The target was cysteine dioxygenase.

Target sequence: MSFIAPNPAPPAKPLAAPLAAMLADIAAAARAPEAERPGRVAAAIAPYLAVPDLLAPGACPCNPERYVRHLLHADPAGGYAVVALAWRPGQMSPVHAHRTWCALGVYRGTLTEGHYAPGTSGTPRQTGSVLRPRGATCHGPADPALIHRLANLSGEEAVSIHVYGVPYERFGADVNLVYAD

Starting minibinder sequence: MKVTVEVTAESGRTYKLSAKPKENTWPLAQVYDEESGTTFRLFVKIKKGKLQIMLVTQKGKKIETYYL

A model of the two together, with the target as the first chain:
């Protein structure tokens, strides 16, 4: 289970231009047919991962106890929401699959993605891992067989941008299918 | 308390990594073995009286995690 940061109050100032542009591109990509949507959303994120001022300094602080979600945008129609996840060194998600389509990109630092297969006793077995440095994207459908874990195994803080195909208020229950470790 | 882990790289060189546990997981020690191109990172934490020790090796894009 991920911590959910409180929704921020609407900004008193306009959003930074790169962030507003990325959110607009994500919104357009999210209107694609569902089979194409995860890939198009990942492609919408990718150009912004090298933009140094995409997120304001201090906008997505890490939590000392575990990785944390910061809301960037909730689709008014309830079709998806965009969050930044902030990770101190050593913080990781549970081993899980997704209950919805998803896309992500690494904005700062480096994440490691562990891949898993279903185990004979219901405990997933790790099959490999992939380094996801700044600029890397990935995406996928809702599929209980696509089991992974994201972890910050580097020496520096990391931030990743994620889009999940449910309304933000359902992120606690409807995004992850968590496996016992 | 201080946790010390000794690792021998595939180059044959031995390194000692030492760190004091904290409630948050942080990279409190790391070392690079030039001959193998391997970085060793020691993460230690203590939470609710439980000590967890994780050693991470990275060689290029290959990362492996060992819980001790």
């Amino acid at each position: 289970m991920s911590f959910i940061a409180p929704n921020p109050a609407p900004p008193a100032k306009p959003l930074a231009a790169p962030l507003a542009a990325m959110l607009a591109d994500i919104a357009a990509a999210a209107r694609a047919p569902e089979a194409e949507r995860p890939g198009r959303v990942a492609a919408a994120i990718a150009p912004y991962l090298a933009v140094p001022d995409l997120l304001a300094p201090g906008a997505c602080p890490c939590n000392p106890e575990r990785y944390v979600r910061h809301l960037l945008h909730a689709d008014p129609a309830g079709g998806y929401a965009v969050v930044a996840l902030a990770w101190r060194p050593g913080q990781m998600s549970p081993v899980h699959a997704h209950r919805t389509w998803c896309a992500l990109g690494v904005y700062r630092g480096t994440l490691t993605e562990g891949h898993y297969a279903p185990g004979t006793s219901g405990t997933p077995r790790q099959t490999g891992s992939v380094l996801r440095p700044r600029g890397a994207t990935c995406h996928g459908p809702a599929d209980p067989a696509l089991i992974h874990r994201l972890a910050n195994l580097s020496g520096e803080e990391a931030v990743s941008i994620h889009v999940y195909g449910v309304p933000y208020e359902r992120f606690g229950a409807d995004v992850n299918l968590v496996y016992a470790d | 308390m201080k946790v010390t882990v000794e690792v021998t790289a595939e180059s044959g060189r031995t390194y000692k990594l030492s760190a004091k546990p904290k409630e948050n997981t942080w990279p409190l020690a790391q070392v690079y073995d030039e001959e193998s191109g391997t970085t060793f990172r020691l993460f230690v934490k203590i939470k609710k009286g439980k000590l967890q020790i994780m050693l991470v090796t990275q060689k290029g894009k290959k990362i492996e995690t060992y819980y001790l």

All structures were modeled, and every effect on binding is a prediction drawn from them rather than a measurement.

## Variant 1: E23R, F43L, I63L

This variant combined E23R in a binder loop with F43L in strand 4 and I63L in strand 6. The starting design could not be placed reliably on the target, so the original residues had no assignable contacts. The predicted outcome was a loss of affinity. The pose remained uncertain, leaving no structural explanation, and the starting design stayed the running best.

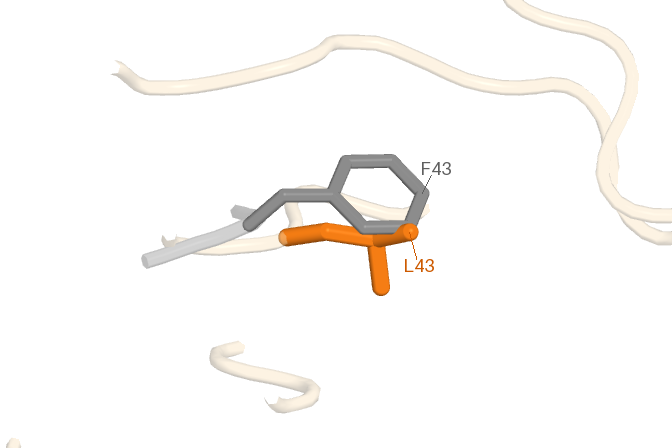
F43L is shown with the old binder laid onto the new pose and no target residue close enough to draw; in close-ups, old side chains are gray, new ones orange and target residues blue. In every panel, a dashed line is a polar contact in that particular model; only those that persist from model to model count as bonds in the text.

## Variant 2: N24G

N24G removed the side chain of a binder loop residue with no established target partner. After this mutation, the computed affinity was lower. Glycine can loosen a loop, but with the pose still unresolved, the cause could not be identified. N24 was retained.

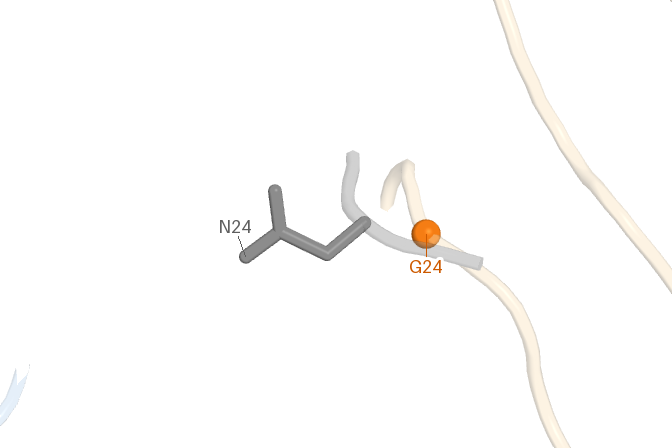
N24G is shown with the old binder laid onto the new pose and no target residue near enough to draw.

## Variant 3: G37K, T57I, Y67N

G37K, T57I and Y67N altered binder strands 4, 5 and 6, respectively, where contacts were still undefined. With these mutations, the binder was predicted to rank far above the running best, and all three were carried forward.

The binder now adopted a confident pose, although none of the new residues touched the target consistently. The effect may have been indirect: replacing glycine and introducing isoleucine both tend to favor β-strands. No mutation could be credited individually.

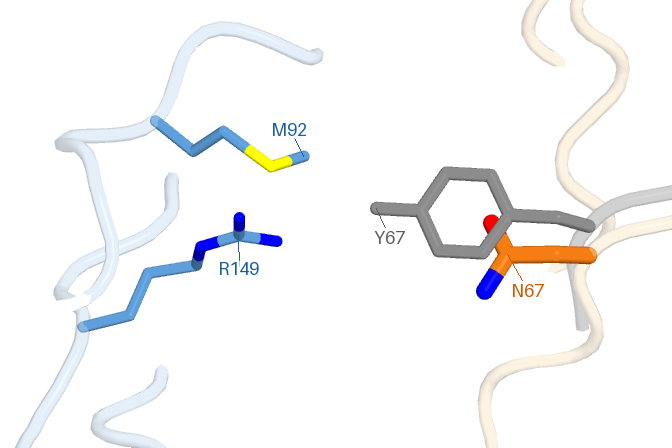
Binder mutation Y67N is shown with target residues M92 and R149.

## Variant 4: K2I, K61E, T65V

K2I and K61E changed binder loops, and T65V changed strand 6. K2 had no persistent target contact, while K61 grazed target L131 and T65 grazed target L153. The predicted outcome was a gain of affinity, making this variant the running best. I2 remained uninvolved, and E61 and V65 kept the same marginal contacts, so the interface did not explain the gain.

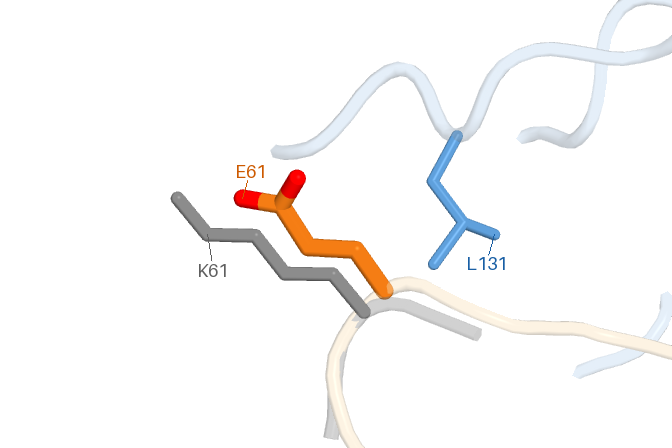
Binder mutation K61E is shown with target L131.

## Variant 5: R41N, M54W, V56M

R41N in binder strand 4 accompanied M54W and V56M in strand 5. R41 had hydrogen-bonded to the backbone of target L153 and rested against target S154. M54 had packed against target M92 and L153, and V56 against L153.

After these mutations, the predicted affinity was far lower, and the variant was discarded. No reliable pose remained. The shorter asparagine may have failed to reach the target backbone, and the larger side chains may have crowded L153, but these effects could not be separated.

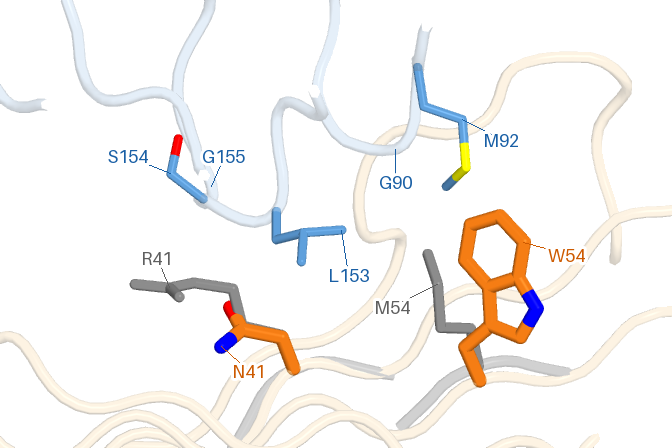
M54W and R41N are shown with the variant laid onto the earlier design's pose, beside target G90, M92, L153, S154 and G155.

## Variant 6: L28N

L28N replaced a leucine in binder strand 3 that lay against target G155. With this mutation, the binder was expected to rank below the running best, so L28 was kept. N28 only skimmed target P89 and G155, although binder R41 gained packing against G155. Glycine leaves its backbone accessible, and leucine probably covered that surface better than a small polar amide did.

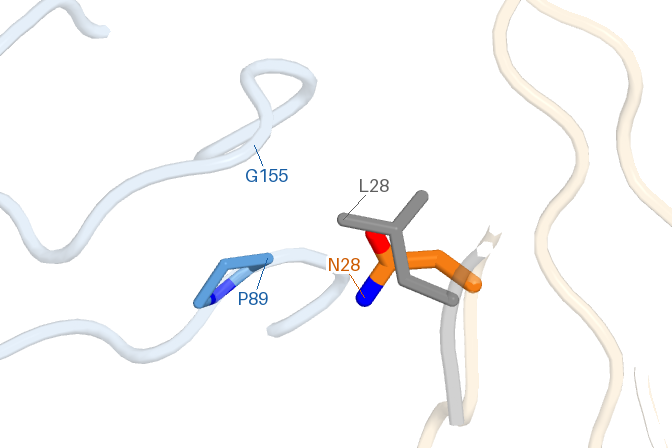
Binder mutation L28N is shown with target P89 and G155.

## Variant 7: Q30H, Q58L, V65F

Q30H, Q58L and V65F changed binder strands 3, 5 and 6, where the original residues made only glancing contact with target G155, L131 and L153, respectively. The predicted outcome was a large loss of affinity, and none was kept. The binder could no longer be placed with confidence. Bulky rings may have fitted poorly at the interface rim, though the responsible mutation was not isolated.

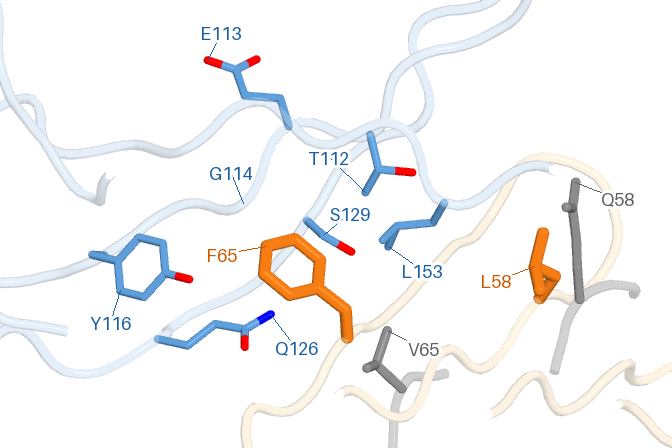
Binder mutations V65F and Q58L are shown with target T112, E113, G114, Y116, Q126, S129 and L153.

## Variant 8: E23D, E61D, K62G

E23D and E61D shortened two acidic binder loop residues, and K62G removed a side chain from strand 6. E23 had brushed target E65 and E61 had brushed target L131, while K62 had no stable partner. After these mutations, the modeled affinity was lower, and the running best was unchanged.

D23 lost its light contact, D61 still grazed L131, and G62 made no lasting contact. Shorter reach or a more flexible strand could have contributed, but the contacts explained little.

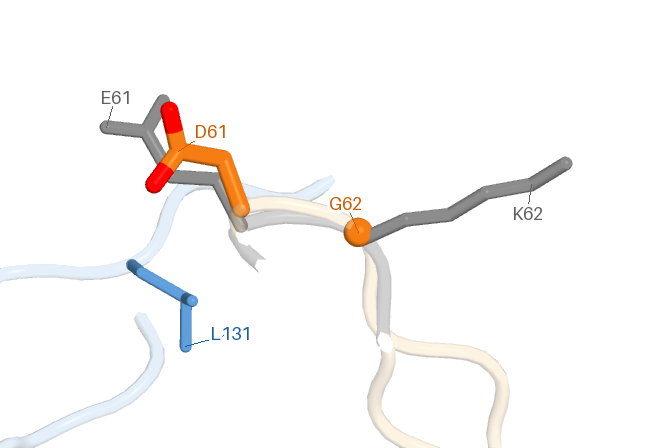
Binder mutations E61D and K62G are shown with target L131.

## Variant 9: W26T

W26T replaced a binder loop tryptophan that packed against target G90 and hydrogen-bonded to its backbone. The predicted outcome was a loss of affinity, and W26 stayed. T26 made only faint contact with target P89 and G90, without the hydrogen bond. Threonine was probably too short to reproduce either the indole's broad packing surface or the placement of its NH donor.

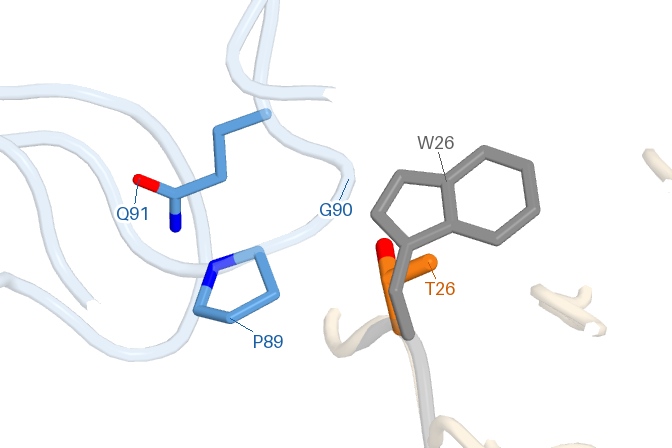
Binder mutation W26T is shown with target P89, G90 and Q91.

## Variant 10: L28R, E61P, I63T

This variant combined L28R in binder strand 3, E61P in a loop and I63T in strand 6. L28 had covered target G155, E61 had grazed target L131, and I63 had packed against target L131 and L153. With these mutations, the binder was predicted to rank far below the running best and was set aside.

Its pose became uncertain. Replacing two hydrophobic contact residues with polar ones was a plausible cause, although proline may also have distorted the loop.

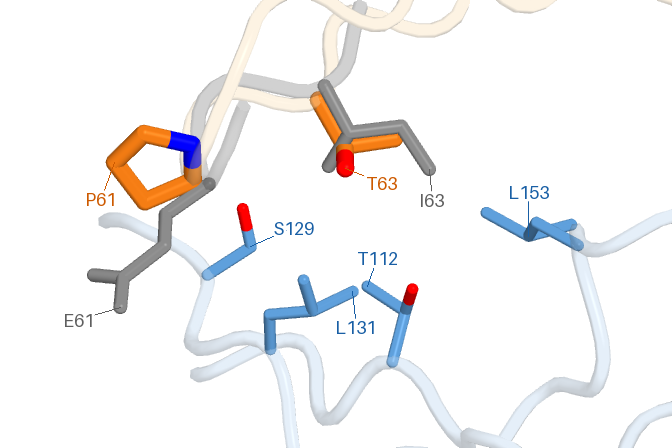
Binder mutations I63T and E61P are shown with target T112, S129, L131 and L153.

## Variant 11: W26F

W26F put a smaller aromatic ring in place of the binder tryptophan that lay against target G90 and bonded to its backbone. After this mutation, the computed affinity was lower, and W26 was again retained.

F26 packed against target G90 and Q91, but the hydrogen bond disappeared, as did the packing of binder T25 against target P64. Threonine and phenylalanine both lost that bond, suggesting that tryptophan's ring NH mattered in addition to its bulk.

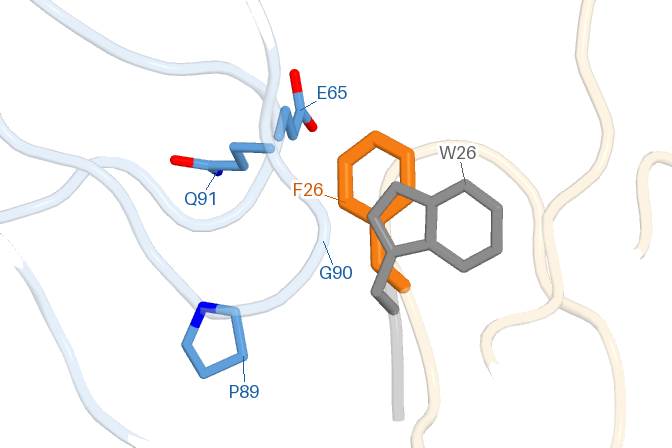
Binder mutation W26F is shown with target E65, P89, G90 and Q91.

## Variant 12: R41F

R41F replaced the arginine in binder strand 4 that hydrogen-bonded to the target L153 backbone and lay against S154. The predicted outcome was a large loss of affinity, and the mutation was rejected. No dependable pose remained. Phenylalanine's side chain cannot donate a hydrogen bond, so this single change suggested that arginine's long polar reach helped anchor the binder, consistent with variant 5.

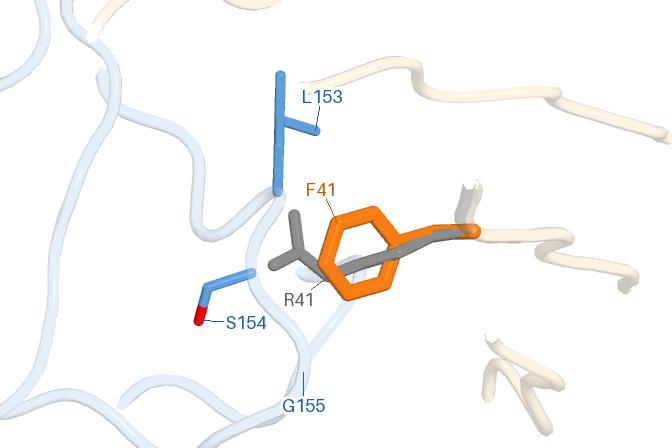
R41F is shown with the variant laid onto the earlier design's pose, beside target L153, S154 and G155.

## Variant 13: N24R, L28K, E61Q

N24R and E61Q changed binder loops, and L28K changed strand 3. N24 had packed against target E65 and L28 against target G155, while E61 lightly touched target L131. With these mutations, the binder was expected to rank far below the running best, and none was adopted.

R24 nevertheless kept its packing and formed a salt bridge with target E65, K28 lay against target P89 and G155, and Q61 still grazed L131. Packing against target L153 shifted from binder I63 to binder V65. That shift, or the cost of partly burying lysine's charge, may have outweighed the new interactions.

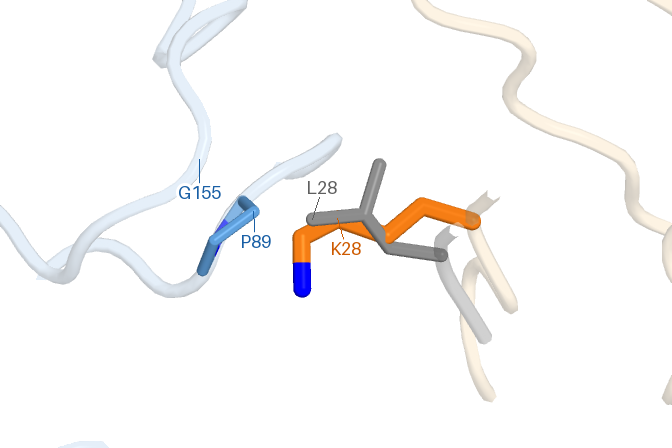
Binder mutation L28K is shown with target P89 and G155.

## Variant 14: V56I

V56I added one carbon to a side chain in binder strand 5 that packed against target L153. After this mutation, the predicted affinity was far lower, and V56 was kept. I56 still packed against L153, so the contacts did not explain the loss. A tight fit was one possibility, compatible with the larger methionine tried in variant 5.

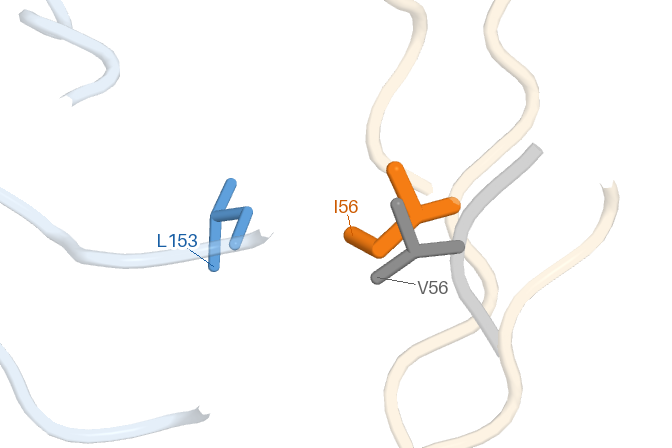
Binder mutation V56I is shown with target L153.

## Variant 15: P27Q

P27Q replaced a proline in binder strand 3 that had no sustained target contact. The predicted outcome was a gain of affinity, and the variant became the running best.

Q27 likewise did not engage the target. Elsewhere, binder E61 settled against target L131, while binder I63 lost its packing there. Removing proline's backbone constraint between W26 and L28 may have let the sheet adjust against the target.

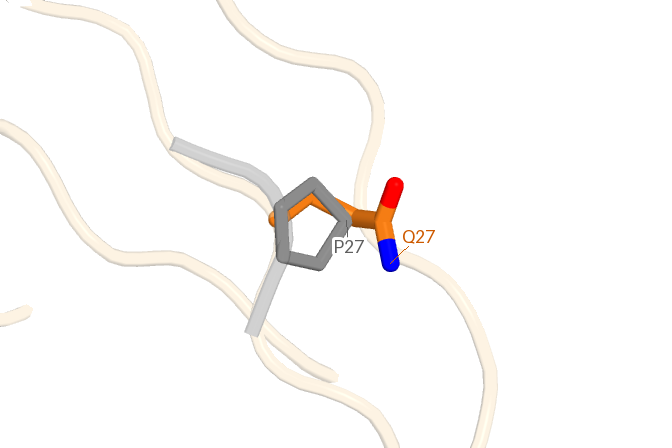
Binder mutation P27Q is shown with no target residue close enough to draw.

## Variant 16: R41K, F43M, E61Q

R41K and F43M changed binder strand 4, and E61Q changed a loop. R41 had bonded to the target L153 backbone and contacted S154, F43 had packed against target P89, G90 and L153, and E61 had rested on target L131. With these mutations, the binder was predicted to rank far below the running best and was discarded.

It had no reliable pose. Lysine preserved the charge but lacked arginine's guanidinium group, and methionine lacked phenylalanine's flat ring. Either difference could have mattered, and a contribution from E61Q was not excluded.

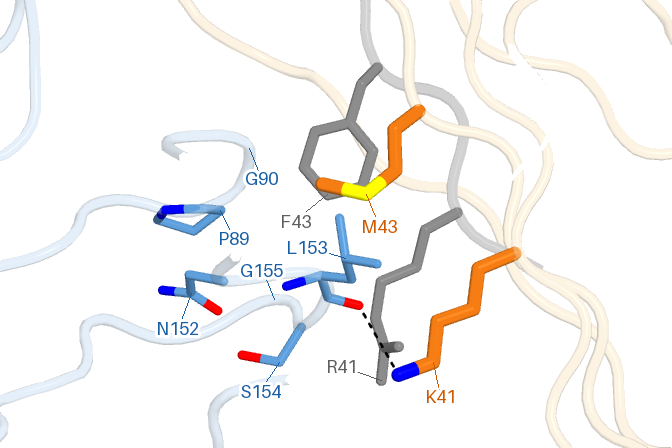
Binder mutations F43M and R41K are shown with target P89, G90, N152, L153, S154 and G155.

## Final design

Variant 15 was the best overall and was predicted to bind far better than the starting design. It carried K2I, P27Q, G37K, T57I, K61E, T65V and Y67N.

Final sequence: MIVTVEVTAESGRTYKLSAKPKENTWQLAQVYDEESKTTFRLFVKIKKGKLQIMLVIQKGEKIEVYNL

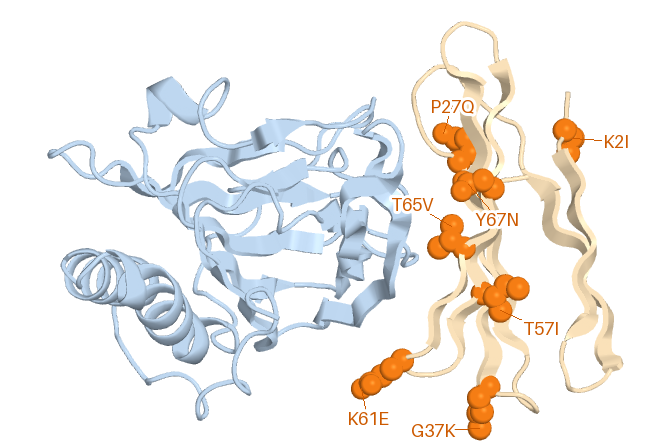
The final complex is shown with the target in pale blue, the binder in pale orange and side chains that differ from the start as orange spheres.

## What the predictions favored

The predictions favored a hydrophobic cluster around target L153, formed by binder F43, M54, V56 and I63. F43 also reached target P89 and G90, and M54 reached target M92. Valine was strongly preferred to isoleucine at position 56, whereas the other cluster positions were changed only in combinations.

Large side chains able to donate hydrogen bonds suited the exposed target backbone: binder R41 at target L153, and binder W26 at target G90. Nonpolar L28 was favored against target G155. At the edges, binder N24 and T25 met the target's P64–E65 loop, and binder E61 met target L131.

The predicted gains came from positions that had little or no direct contact. The models therefore favored preserving the central side chains while adjusting the scaffold around them. They argued against removing the donors at binder positions 26 and 41, placing polar or charged residues at 28, enlarging 56, or assuming that an added salt bridge would improve a design.